# Fitting a nanobody to an HD domain-containing protein

A protein surface that mixes charged and nonpolar groups poses an awkward problem: a binder has to cover the greasy parts without cutting charges off from water. The target here, an HD domain-containing protein from Mycobacteriales, offers such a site, built mostly from helices.

Target sequence: MSSNDLHDEVEARLAPWQQQLGSDRAAYTNHVLRVLTLCDLLAADQQPRPSTREEFLTAAVLHDIGIWSAGSFDYLAPSCDQARAWLASIDRDDSTGLVVSMIDQHHKLRPAGPPHDPVEIFRRADAIDVERGLLGRFGISRGTYRDLAKRYPNHGFHRRLVSLAARRLRTHPTSPLPMLKW

Starting nanobody: QVQLVESGGGLVQAGDSLTLSCAASGRTLSIFVAGWFRQHPGKEREFVASINLRAGKTYYADSVKGRFTISRDDVKNMVYLQMNSLKPEDTAVYYCAAGYDPLRVTLAESYDYWGQGTQVTVSS

The structures and binding effects below are computed rather than measured, so however plausible, they remain predictions. Each step makes one mutation in the baseline, the best design so far. Residues are numbered sequentially along each chain, not by an antibody scheme.

## Step 1: D101T

D101T, in the nanobody's CDR3, is predicted to weaken binding. It trades a negative charge for a neutral, branched side chain. Neither the starting design nor the mutant can be placed reliably on the target, so contacts offer no explanation. D101 stays.

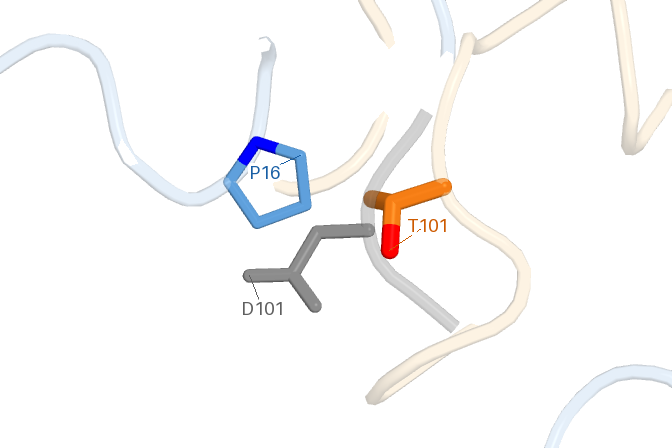
D101T beside target P16, with the old side chain in gray, the new one in orange and the target in blue. Here and below, any dashes link polar atoms that lie close in one sampled model; the text counts only contacts that most of the models share.

## Step 2: Y100R

Y100R, next door in CDR3, ranks lower and is dropped. An aromatic ring gives way to a flexible, positively charged chain, but with the binding mode still unsettled, we cannot say which difference matters.

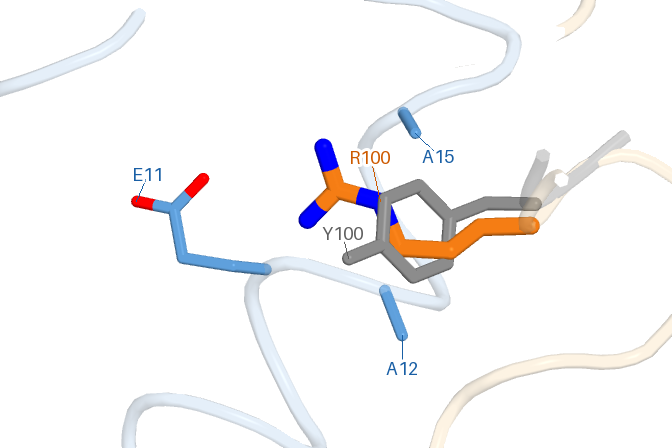
Y100R with target E11, A12 and A15.

## Step 3: L103P

The predicted effect of L103P is negative. Proline removes leucine's projecting hydrocarbon and restricts the CDR3 backbone. Either could hurt, though there is no dependable pose to check this against. The starting sequence remains the baseline.

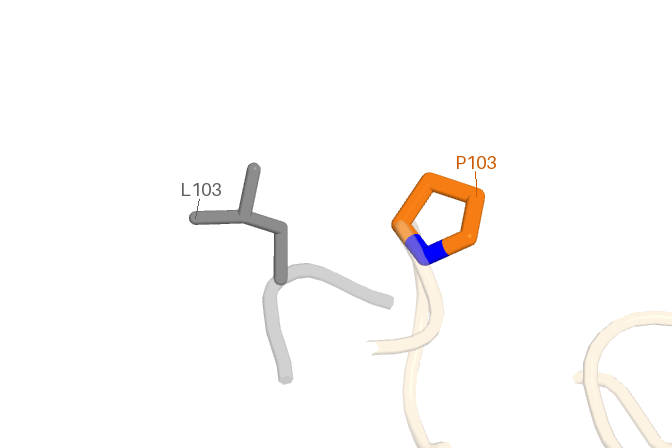
L103P, with the old binder laid onto the new pose and no target residue near enough to draw.

## Step 4: S30F

S30F, in CDR1, is predicted to strengthen binding and becomes the baseline. The nanobody now has a credible pose, with F30 lying against target D5, D8 and E9. Acidic residues may seem odd company for phenylalanine, but their methylene groups and the helix beneath offer a surface for a flat ring. Serine is probably too small to cover it.

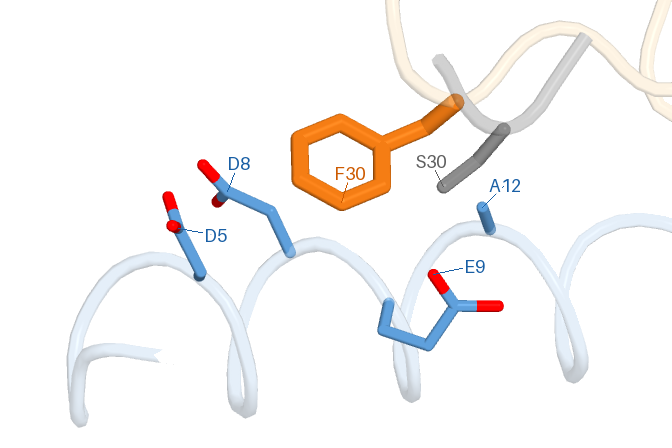
S30F with target D5, D8, E9 and A12.

## Step 5: F30Y

F30Y is predicted to be strongly deleterious. Phenylalanine rests on target D5, D8 and E9, whereas the tyrosine variant has no well-defined placement. The only addition is a hydroxyl, which perhaps lacks room or loses water without finding a well-aligned partner. F30 is kept.

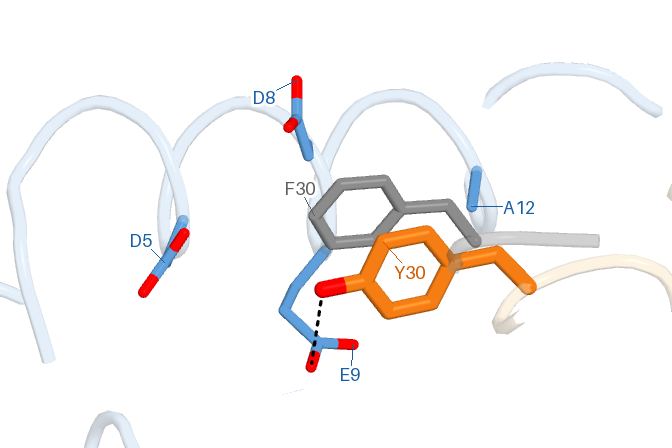
F30Y alongside target D5, D8, E9 and A12.

## Step 6: P102I

P102I is predicted to destabilize the complex severely and is discarded. In the baseline, this CDR3 proline sits against target W86 and S89; with isoleucine, the pose becomes uncertain. Being nonpolar is apparently not enough. Proline's compact ring may suit the tryptophan while also holding the loop in shape.

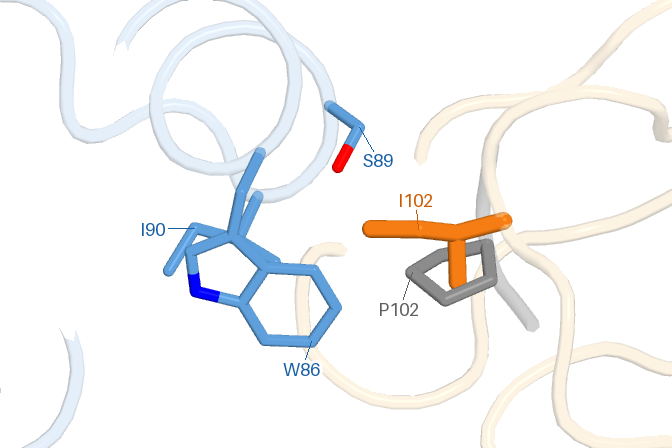
P102I with target W86, S89 and I90.

## Step 7: D101N

D101N is predicted to be beneficial and joins S30F in the baseline. Both side chains touch target P16, so no new partner explains the gain. Asparagine keeps roughly the shape of aspartate without its charge, and likely costs less to shield from water beside a proline. Threonine, also neutral, ranked lower in the starting background, so shape may count too.

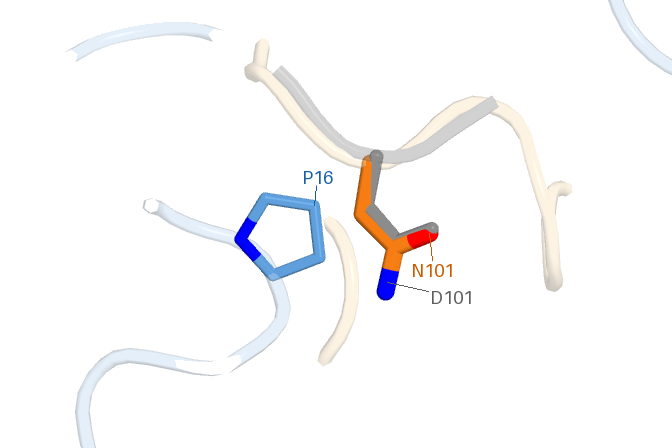
D101N next to target P16.

## Step 8: Y100M

With Y100M, the design ranks far lower. The tyrosine covers target A12 and A15, and the methionine variant cannot be positioned with confidence. Alanines leave a shallow surface, which a broad, rigid ring plausibly covers better than a flexible chain. Y100 stays.

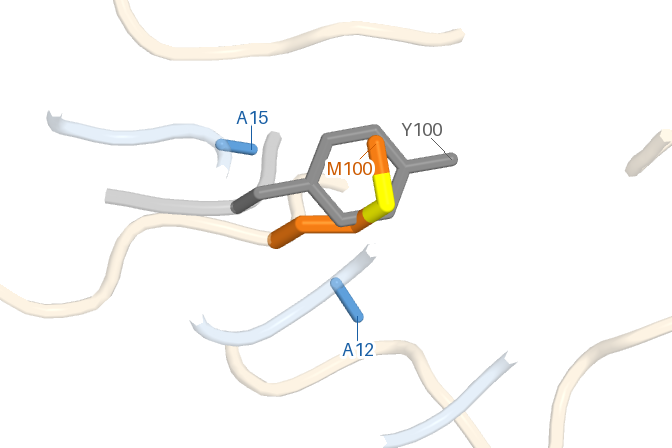
Y100M with target A12 and A15.

## Step 9: F30I

F30I is predicted to weaken binding greatly. A pose survives, but isoleucine touches target A12 in place of D5, D8 and E9. The shorter, branched side chain seems unable to span the same stretch of helix. Taken with serine and tyrosine, this points to a preference for a plain aromatic ring, which the baseline retains.

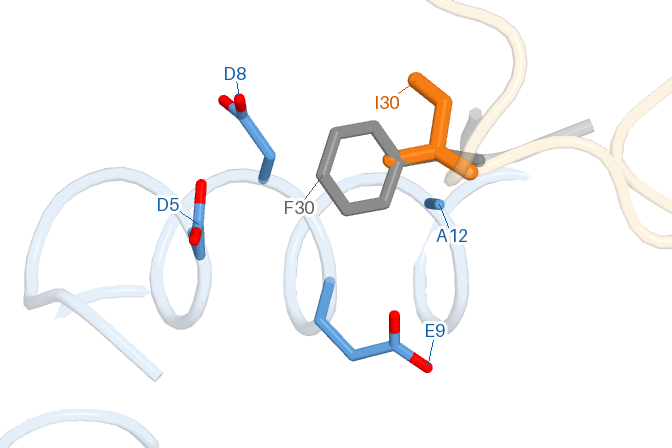
F30I near target D5, D8, E9 and A12.

## Step 10: N52S

N52S, in CDR2, is predicted to be neutral. Serine hydrogen-bonds to the backbone of target S89 just as asparagine does, and the binder's F30 picks up a contact with target A12. Either small polar residue appears adequate. With no clear gain, N52 remains.

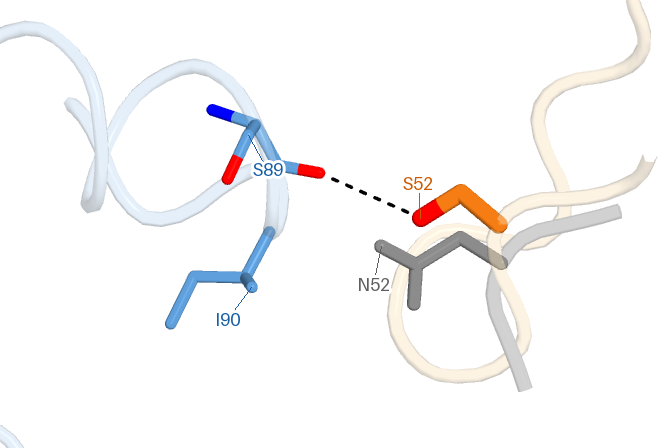
N52S with target S89 and I90.

## Step 11: L29V

L29V leaves the ranking about where it was. Neither side chain at this CDR1 position makes a persistent contact with the target, and the loop presumably tolerates the smaller hydrocarbon. The baseline keeps L29.

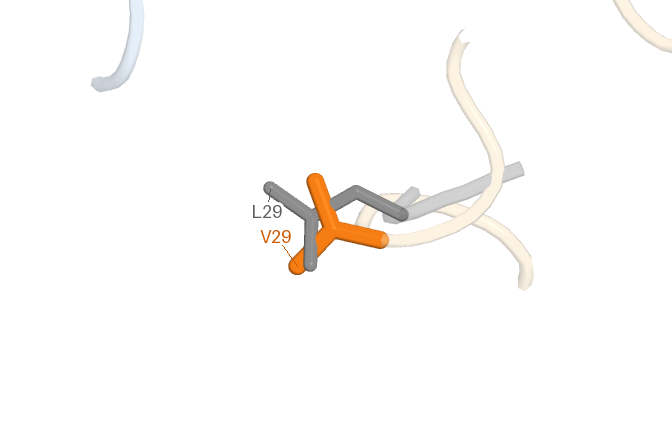
L29V, with no target residue close enough to show.

## Step 12: F32I

F32I, also in CDR1, has essentially no predicted effect and is not adopted. Phenylalanine contacts target A12, R13 and W86, while isoleucine keeps only W86. Elsewhere, binder F30 gains target A12, and binder R54 switches its salt bridge from target E9 to target E54. These adjustments may offset the lost packing, which is a reason to read the whole interface before judging a mutation.

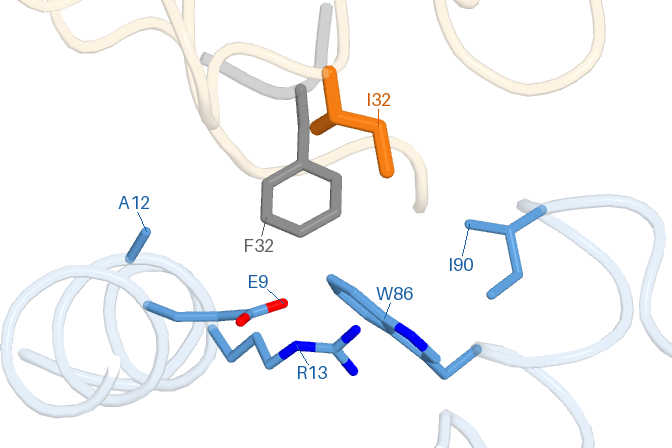
F32I among target E9, A12, R13, W86 and I90.

## Step 13: L103K

The predicted effect of L103K is strongly negative. Leucine nestles against target W17, A85 and W86, a distinctly hydrophobic cluster, and with lysine no reliable pose emerges. Burying an ammonium group there would probably be costly. Together with the earlier proline result, this suggests a need for a projecting nonpolar side chain. L103 is retained.

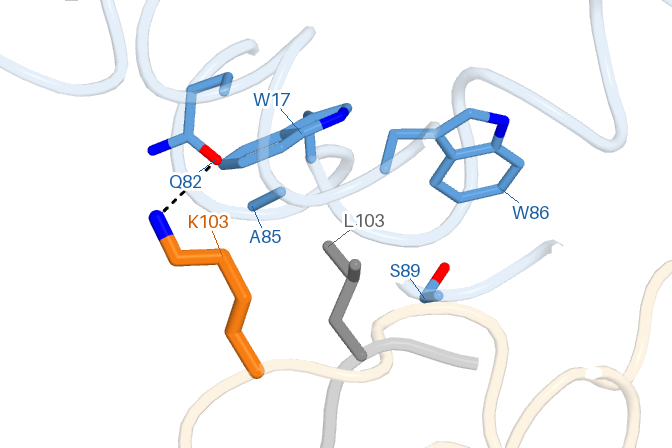
L103K with target W17, Q82, A85, W86 and S89.

## Step 14: Y100V

Y100V is predicted to destabilize the complex markedly, so tyrosine stays. Its packing on target A12 and A15 gives way to a poorly determined arrangement. Arginine, methionine and valine have all ranked below tyrosine, and since they differ widely in length and polarity, the missing phenolic ring is the likeliest common cause.

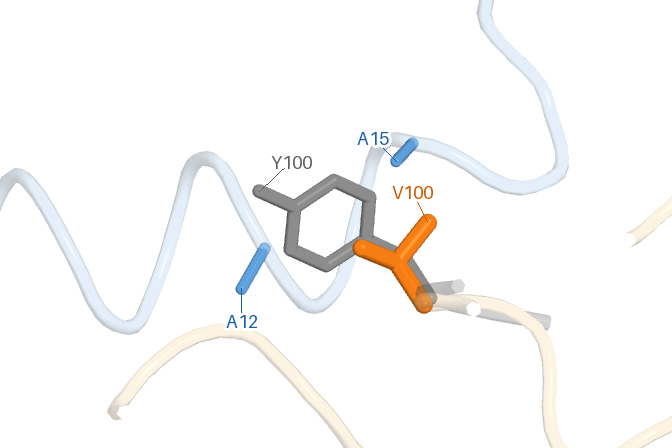
Y100V beside target A12 and A15.

## Step 15: N101K

N101K ranks far below the baseline and is set aside. Asparagine lies against target P16, but the lysine variant finds no convincing placement. Asparagine has now outranked residues of both charges, which fits a position that prefers a compact neutral amide. Lysine's length could also contribute.

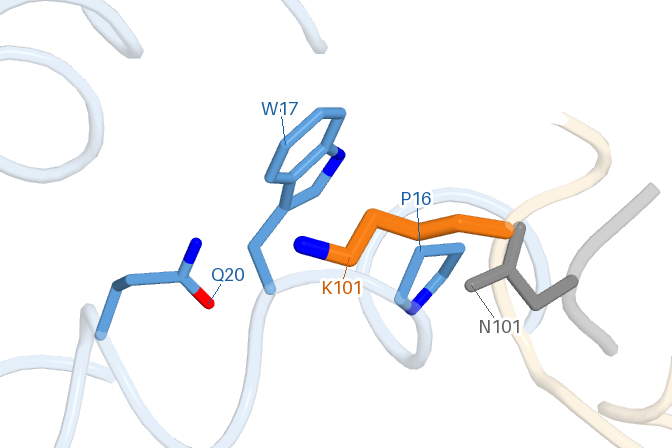
N101K with target P16, W17 and Q20.

## Step 16: I31L

I31L is predicted to strengthen binding greatly and is carried forward. Neither residue holds a steady contact with the target, so the contacts do not explain the result. Position 31 lies between the binder's F30 and F32, and moving the side-chain branch away from the backbone might help CDR1 present those rings, but that is conjecture.

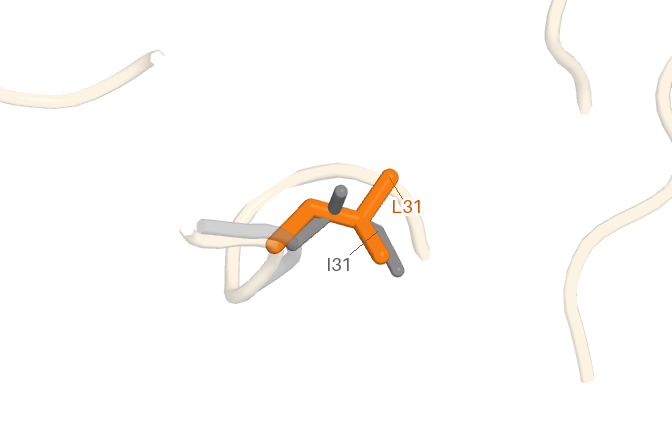
I31L, with no target residue within drawing range.

## The resulting design

The best design combines S30F, I31L and D101N. It ranks far higher than the start, although confidence in its modelled interface is only moderate.

Final sequence: QVQLVESGGGLVQAGDSLTLSCAASGRTLFLFVAGWFRQHPGKEREFVASINLRAGKTYYADSVKGRFTISRDDVKNMVYLQMNSLKPEDTAVYYCAAGYNPLRVTLAESYDYWGQGTQVTVSS

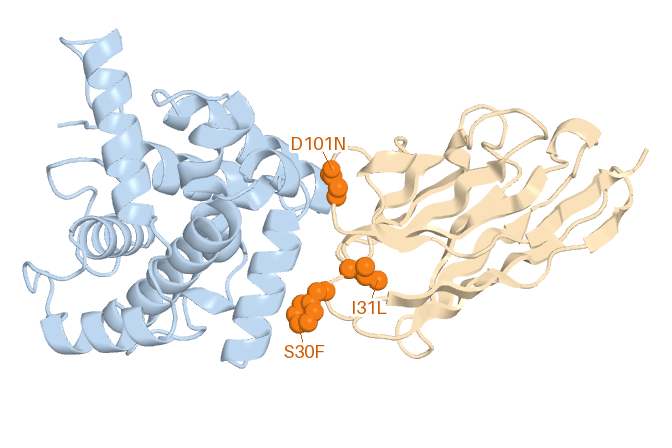
The whole final complex, with the target in pale blue, the nanobody in pale orange and the S30F, I31L and D101N side chains as orange spheres.

## What this target wants from a binder

The predictions favor rings and hydrocarbons of particular shapes. In CDR1, that means phenylalanine at 30 against target D5, D8 and E9, with leucine at 31 apparently helping indirectly. In CDR3, they favor tyrosine at 100 over target A12 and A15, a neutral amide at 101 beside target P16, proline at 102 on target W86 and S89, and leucine at 103 against target W17, A85 and W86.

Other positions look more forgiving. Binder F32 reaches target A12, R13, W86 and I90 in the final model, yet isoleucine ranked about as well, and either asparagine or serine at 52 can bond to the backbone of target S89. The binder's R27 and R54 form modelled salt bridges with target D8 and E9 respectively, though R54 also lies near the like charge of target R13, and binder A55 touches target I90. None of those three binder positions was varied, so their importance is untested.

The predictions argue against charge at 101, lysine or proline at 103, and removing the ring at 30, 100 or 102. They also discourage assuming that a similar residue is a safe one, since a single added hydroxyl at position 30 is expected to weaken binding sharply.